The target is a SAP domain-containing protein from Chloroflexota: MDFEEFLQHFRSDDLSYALKSLELPTTGNKPDRVSRLVDLEKNGTEVKQILRAFRVDDVKRAAKSVGLI

The starting antibody Fv, with its heavy and light chains, is: VH: QVQLQQSAAELARPGASVKMSCKASGYTFTGYFMHWVKQRPGQGLEWIGYIDPYDGDTEYNQNFKDKTTLTADKSSSTAYMQLNSLTSEDSAVYYCARTGGNSGFAYWGQGTLVTVSA VL: DIVLTQSPASLAVSLGQRATISCRASESLDNHILAFLNWFQQTPGQPPKLLIYGTSNLASGVPARFSGSGSGTDFSLNIHPMEEDDTAMYFCQQLDLVSTTFGGGTKLEIK

The predicted pose of the binder on its target:
């Protein structure tokens, strides 16, 4: 499962929280928010560091949704 | 401001059950898990488990899964923990706690003392 | 489960000196997505207070004389200078995707 696909398992509000933590724009719909986080990964930010911008509970919820835990 | 208000101390006999509450205010109740932690007098902290108030999903420490039941009521922003088949080993302070977002447990209730005596 | 071992169990430090508390994890935390190593202070009759999260980040309202460091299996909390109000129990915590565990605690007091 790639990072963009994993991000689809987050709520749009969860994505907004992470973007705000990363000092990135929170505007737009869910695809816009996902795209900004994917661009960070494509520009060299490690997935682990991006996920640490989320609430811990959001990451746990998404991981359960995809069956990782 | 985030507040977690716990119910009053409980005195119980062995074999009984108790149910305590943790009322949340100052944040969106369904946005965060509610964790529960046990502390016996003069001892360390033991994680009991969490509940996701959004959908009622729970996760338990294996040592507590047969002892505890976690529930939540969205309408009152209150989480509950029930302890069953009490023994003297269950005498402790029980805390509810919430993460600070991407941190450890930044917010704690004041604790509920449970005393189990014959 | 990840076991956290704190040392020492008890420590007495003179005012103004440096206190160092260690926390060792039973496995490396470097590869875990959310394996945050956090530190708490607890005075008698009070709930724990978050001091440090994510190994080295100071929690809101915590004085700069507290600091955290470490990686892999070895983490530490440093208090410098030691003040009278720092007499307390201190706990480390790991928080990952599946569970959270606490260290056994370290009692810190004025020498």

The site is largely helical, combining nonpolar Leu51, Val56 and Val59 with Asp57 and the basic Lys48, Arg52, Arg55, Lys60, Arg61 and Lys64. All complexes here are modeled, so every outcome is a prediction rather than a measurement. Numbering is sequential along each chain; antibody residues are marked heavy or light, and unmarked residues are the target's. Each mutant is made from, and compared with, the best design so far, called the template.

What does heavy Gly101Ser + light Leu95Ala do, when the glycine in CDR-H3 bonds backbone to backbone with Val56 and the leucine rests against it? The result is a predicted loss. Both contacts disappear, which probably outweighs a new hydrogen bond from heavy Thr99 to Asp57.

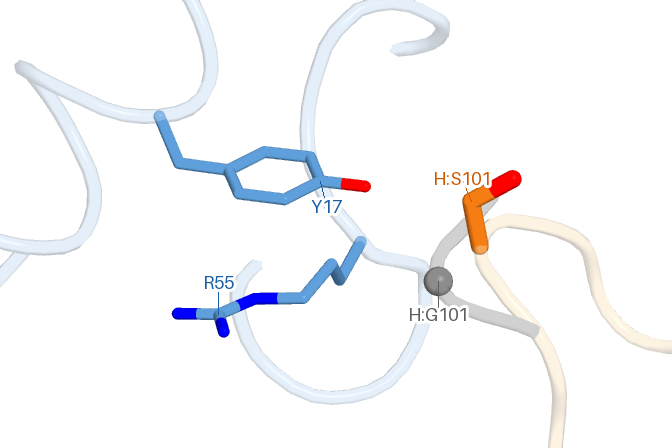
Heavy Gly101Ser near Tyr17 and Arg55, with the old side chain gray, the new one orange and target residues blue. In every panel, a dashed line is a polar contact in that particular model; the text counts only contacts that most of the models share.

Light Asp30 bonds through its backbone to Lys48, and light Leu97 lies against Val59, Lys60, Ala63 and Ile69. How does light Asp30Val + Leu97Phe fare? The calculation disfavors it. The valine loses the bond, while the phenylalanine keeps only Lys60 and Ile69, perhaps fitting the patch less closely.

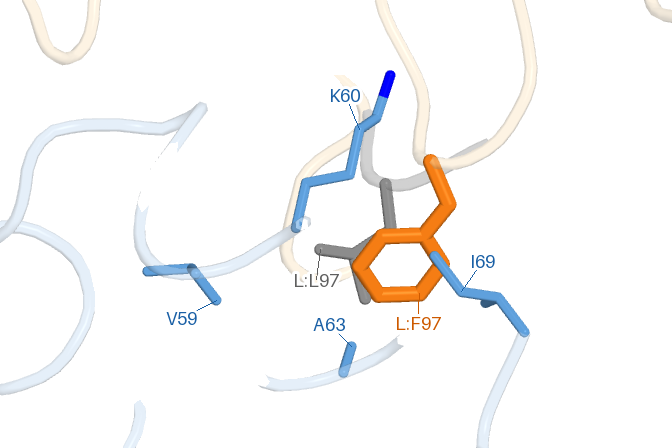
Light Leu97Phe with Val59, Lys60, Ala63 and Ile69.

What about heavy Ser103Thr + light Phe36Tyr, where the serine grazes Val56 and the phenylalanine leans on Arg52? This mutant is superior by the score and becomes the template. The tyrosine keeps that packing, reaches Val56 and hydrogen-bonds to the Arg52 backbone. Its hydroxyl is a plausible cause, since the threonine still only grazes Val56.

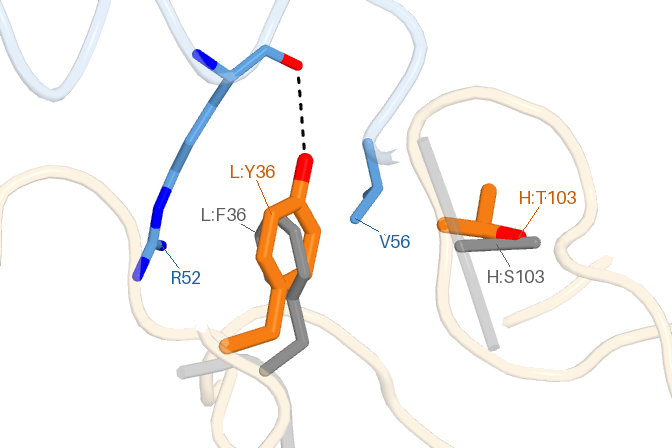
Light Phe36Tyr and heavy Ser103Thr with Arg52 and Val56.

Heavy Phe33 contacts Asp57 and Lys60, whereas light Thr55 has no steady partner. What follows from heavy Phe33Ile + light Thr55Ala? A predicted gain follows, and both swaps are kept. Neither position changes partners, so the cause is unclear, though CDR-L1 rearranges its bonds to Lys48 and picks up Leu68.

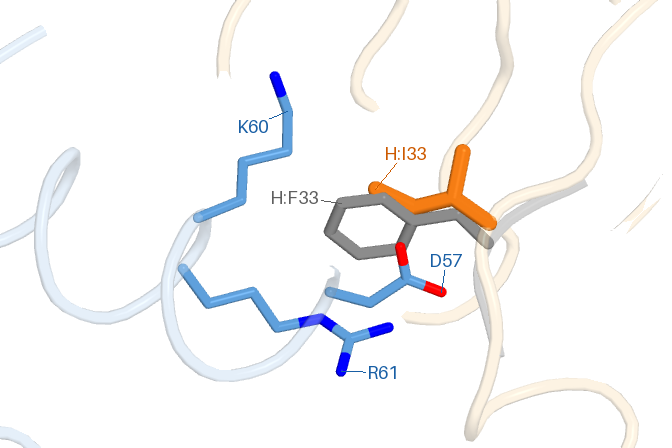
Heavy Phe33Ile with Asp57, Lys60 and Arg61.

How does heavy Tyr32Phe + Ile33Leu compare, given that the tyrosine rests on Arg55 and the isoleucine on Asp57 and Lys60? It is far inferior by the score. Those contacts survive, and lost packing elsewhere on Tyr17 and Leu68 does not readily explain so large a drop.

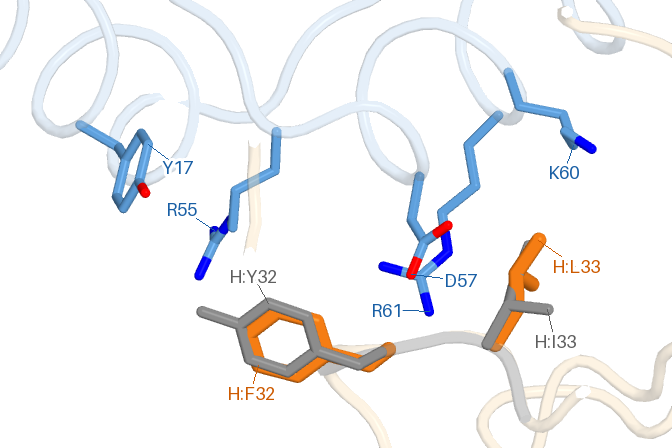
Heavy Ile33Leu and Tyr32Phe with Tyr17, Arg55, Asp57, Lys60 and Arg61.

Heavy Gly31 skims Asp57 and Arg61, and heavy Asp52 forms a salt bridge with Arg61. What happens with heavy Gly31Pro + Asp52Tyr? The calculation strongly disfavors the pair. The tyrosine touches and hydrogen-bonds to Arg61 but cannot pair with its charge, and the proline may constrain CDR-H1.

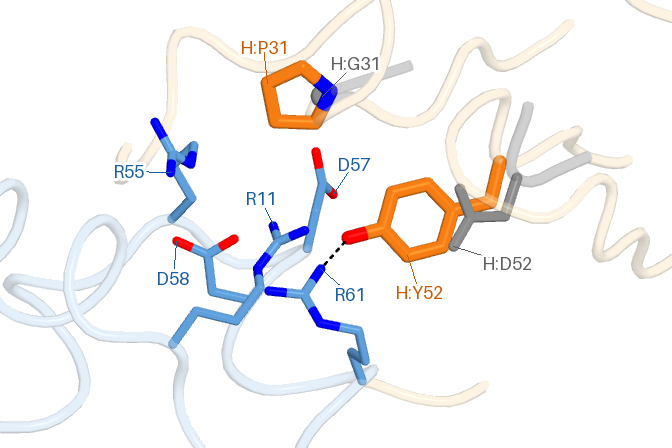
Heavy Asp52Tyr and Gly31Pro with Arg11, Arg55, Asp57, Asp58 and Arg61.

Where does heavy Ile33Gln + Asn102Ile lead, with the isoleucine against Asp57 and Lys60, and the asparagine touching Tyr17 and bonding to Ser21? It brings a large predicted loss. The glutamine gives up Lys60, and the new isoleucine meets only Ala53. Losing the asparagine's hydrogen-bonding amide may account for part of the cost.

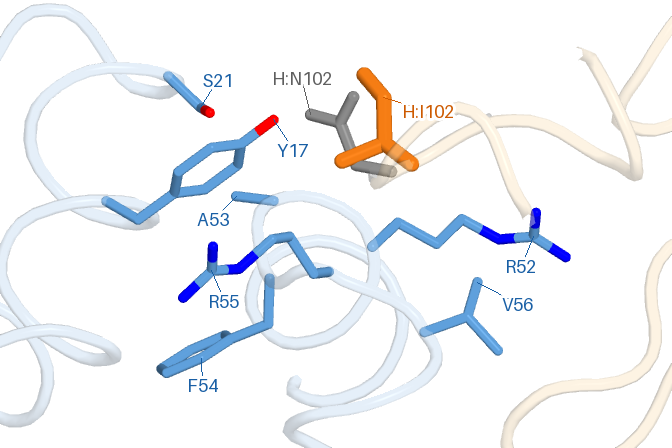
Heavy Asn102Ile with Tyr17, Ser21 and the stretch from Arg52 to Val56.

Heavy Gly100 brushes Tyr17, while light Leu34 covers Leu51, Arg52 and Val59. What is the effect of heavy Gly100Ser + light Leu34Glu? This mutant is far inferior by the score. The glutamate touches only Val56, and heavy Asn102 leaves Tyr17 and Ser21. A charge probably suits this mostly nonpolar patch poorly, although the serine may also disturb CDR-H3.

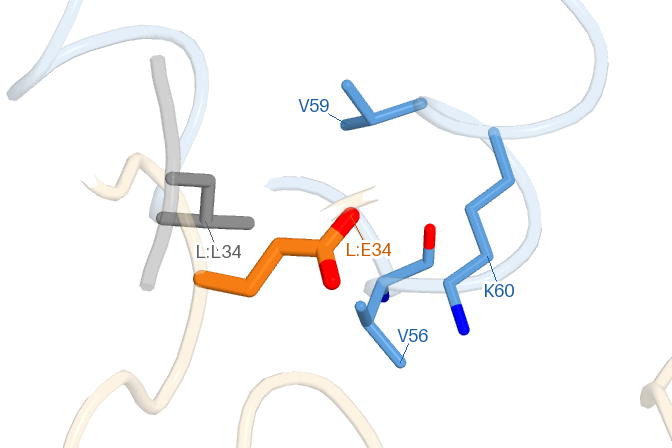
Light Leu34Glu with Val56, Val59 and Lys60, the old binder overlaid on the new pose.

What comes of heavy Gly101Asp + Thr103Phe, at the backbone link to Val56 and a glancing contact with the same residue? The predicted loss is large. The aspartate meets Tyr17 instead, and bonds from heavy Asn102 to Ser21 and light Tyr36 to Arg52 also go, suggesting that CDR-H3 is displaced.

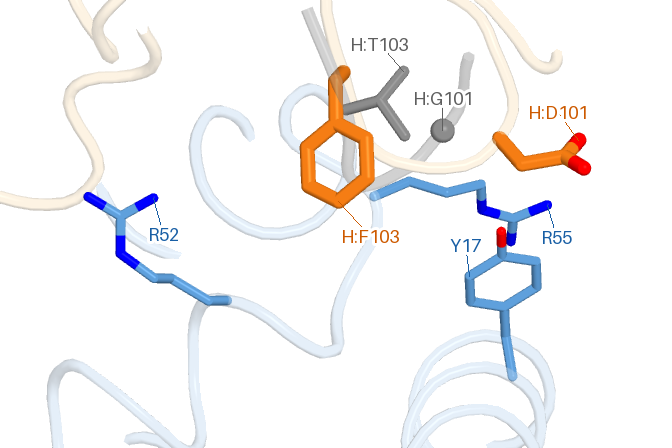
Heavy Gly101Asp and Thr103Phe with Tyr17, Arg52 and Arg55.

Light Leu34 spans Leu51, Arg52 and Val59, and light Tyr36 holds Arg52 and Val56. How does light Leu34Tyr + Tyr36Val perform? It is about level by the score, so the template stays. The valine keeps only its packing on Arg52, but the new tyrosine covers all four residues and may compensate.

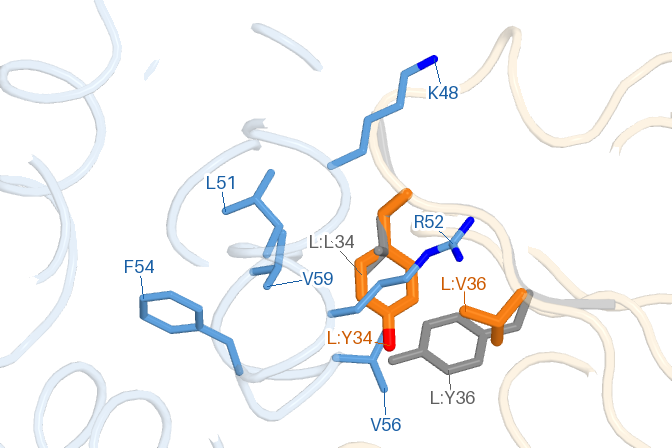
Light Leu34Tyr and Tyr36Val with Lys48, Leu51, Arg52, Phe54, Val56 and Val59.

What about heavy Tyr54Gln + light Asp30Trp, where the tyrosine hardly reaches Arg11 and the aspartate's backbone bonds to Lys48? Little change is predicted, and neither swap is kept. The glutamine settles against Arg61. The tryptophan preserves the backbone bond, which apparently does not require an acidic side chain.

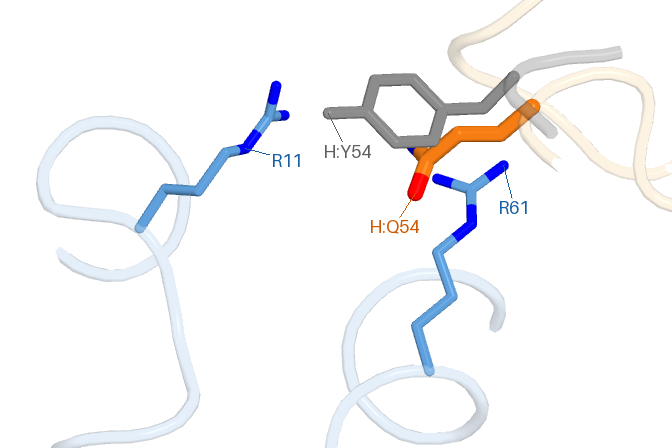
Heavy Tyr54Gln with Arg11 and Arg61.

How does heavy Tyr54Leu + Gly101Leu turn out, replacing that slight Arg11 contact and the glycine bonded to Val56? It is heavily disfavored by the calculation. Heavy Leu54 meets Arg61, as the tolerated glutamine did, so suspicion falls on heavy Leu101. The Val56 bond vanishes, along with heavy Asn102's hold on Tyr17 and Ser21.

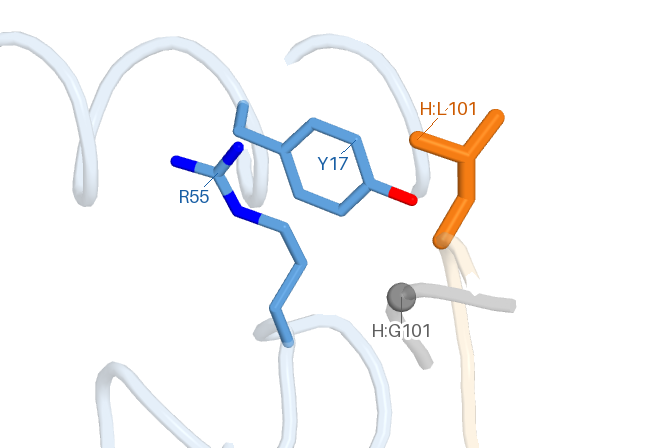
Heavy Gly101Leu with Tyr17 and Arg55.

Heavy Tyr54 still skims Arg11, and light Ile33 touches Leu68. What does heavy Tyr54Arg + light Ile33Leu bring? The calculation favors it, making it the new template. The leucine moves onto Leu51, and the arginine lies against Arg11 and Arg61. This packing may outweigh the repulsion between like charges, but neither swap can be credited alone.

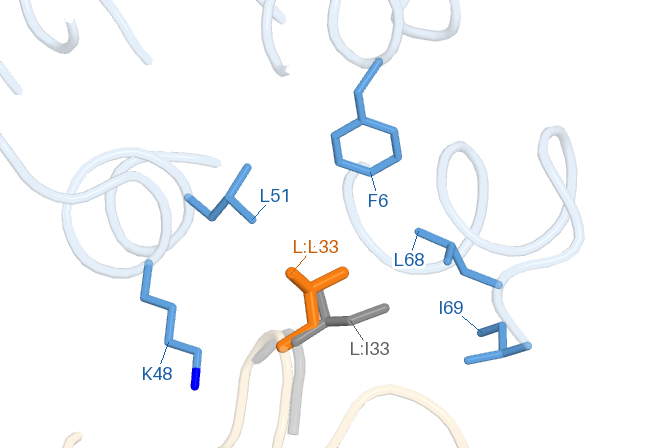
Light Ile33Leu with Phe6, Lys48, Leu51, Leu68 and Ile69.

With heavy Tyr32 now hydrogen-bonded to Arg55 as well as resting on it, and heavy Gly101 linked to Val56, what does heavy Tyr32His + Gly101Val do? It produces a large predicted loss. The histidine only brushes Arg55, and the valine trades Val56 for Tyr17. Every replacement of this glycine has broken its bond, suggesting that the loop cannot accommodate a side chain there.

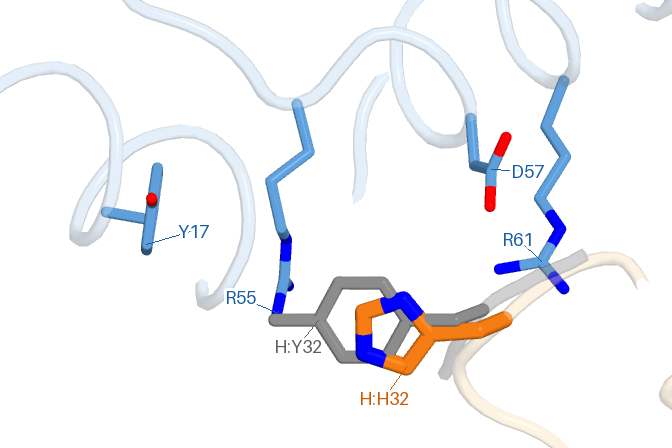
Heavy Tyr32His with Tyr17, Arg55, Asp57 and Arg61.

Light Asn31 grazes Lys48, and light Ala35 bonds through its backbone to Arg52. How does light Asn31Lys + Ala35Thr compare? The score is essentially unchanged, and the template stands. Both contacts persist, probably because neither depends much on the side chain.

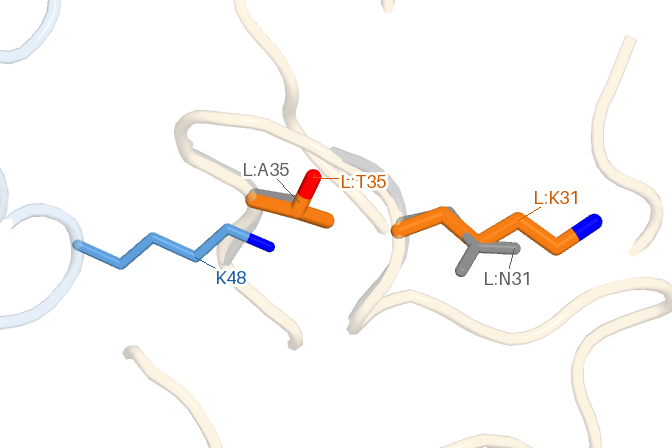
Light Ala35Thr and Asn31Lys near Lys48.

What happens with heavy Ile33Leu + light His32Gln, when the isoleucine contacts Asp57 and Lys60 and the histidine's backbone bonds to Lys48? The calculation finds little difference, and the mutant is set aside. Both backbone bonds remain, though the leucine loses Lys60. Its acceptance here hints that heavy Tyr32Phe drove the earlier loss, although the template and partner swap differ.

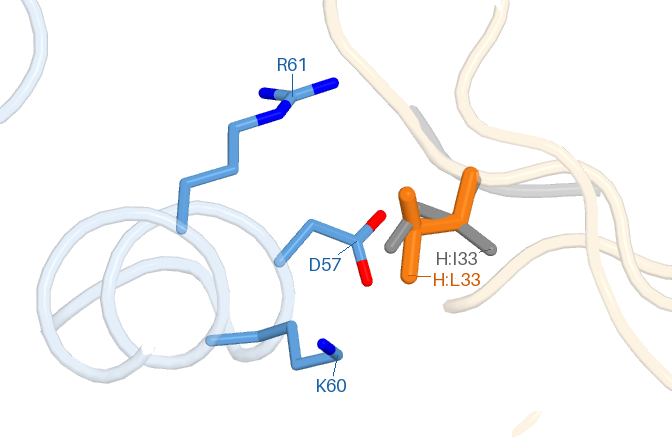
Heavy Ile33Leu with Asp57, Lys60 and Arg61.

Heavy Met34 has no steady target contact, and light Asn31 only brushes Lys48. What does heavy Met34Ile + light Asn31Lys change? The prediction is about even, leaving the template in place. Neither residue gains a partner, consistent with their lying outside the main contact surface.

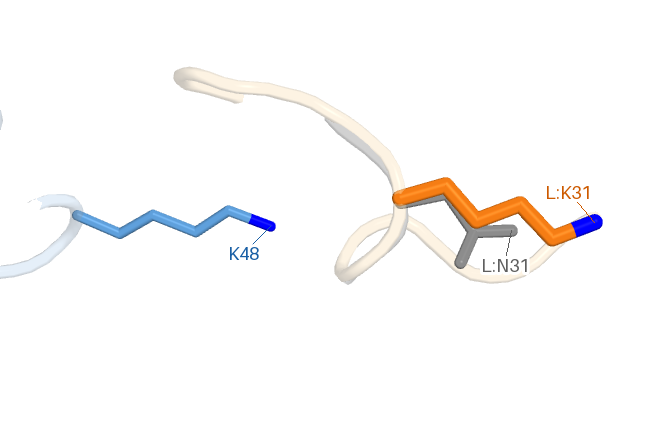
Light Asn31Lys near Lys48.

The best design carries heavy Phe33Ile + Tyr54Arg + Ser103Thr and light Ile33Leu + Phe36Tyr + Thr55Ala. It is far superior to the start by the score, and its interface is confidently predicted.

Its sequence is: VH: QVQLQQSAAELARPGASVKMSCKASGYTFTGYIMHWVKQRPGQGLEWIGYIDPRDGDTEYNQNFKDKTTLTADKSSSTAYMQLNSLTSEDSAVYYCARTGGNTGFAYWGQGTLVTVSA VL: DIVLTQSPASLAVSLGQRATISCRASESLDNHLLAYLNWFQQTPGQPPKLLIYGASNLASGVPARFSGSGSGTDFSLNIHPMEEDDTAMYFCQQLDLVSTTFGGGTKLEIK

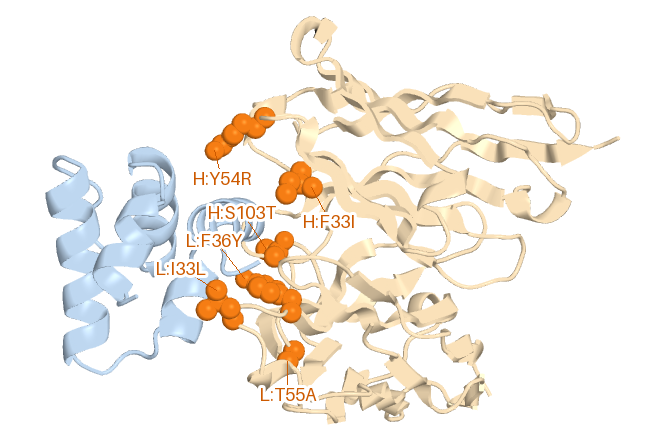
The whole final complex, with the target pale blue, the binder pale orange and side chains that differ from the start as orange spheres.

The predictions favor a heavy chain with Gly101 for the backbone bond to Val56, polar Asn102 for Tyr17 and Ser21, and Tyr32 against Arg55. They also favor an aliphatic heavy residue 33 beside Asp57 and Lys60, and acidic heavy Asp52 and Asp57 facing Arg61, Lys60 and Lys64. Heavy Arg54 fits at the edge despite its positive neighbors.

In the light chain, they favor leucines at 33, 34 and 97 over Leu51, Val56 and Val59, and a tyrosine against Arg52, at 36 or possibly 34. Light positions 30, 32 and 35 bond through the backbone and tolerate some variety. The changes to avoid are a side chain at heavy 101, a charge at light 34, and loss of heavy Tyr32, Asp52 or Asn102. Because every swap came paired with another, each of these preferences remains an inference.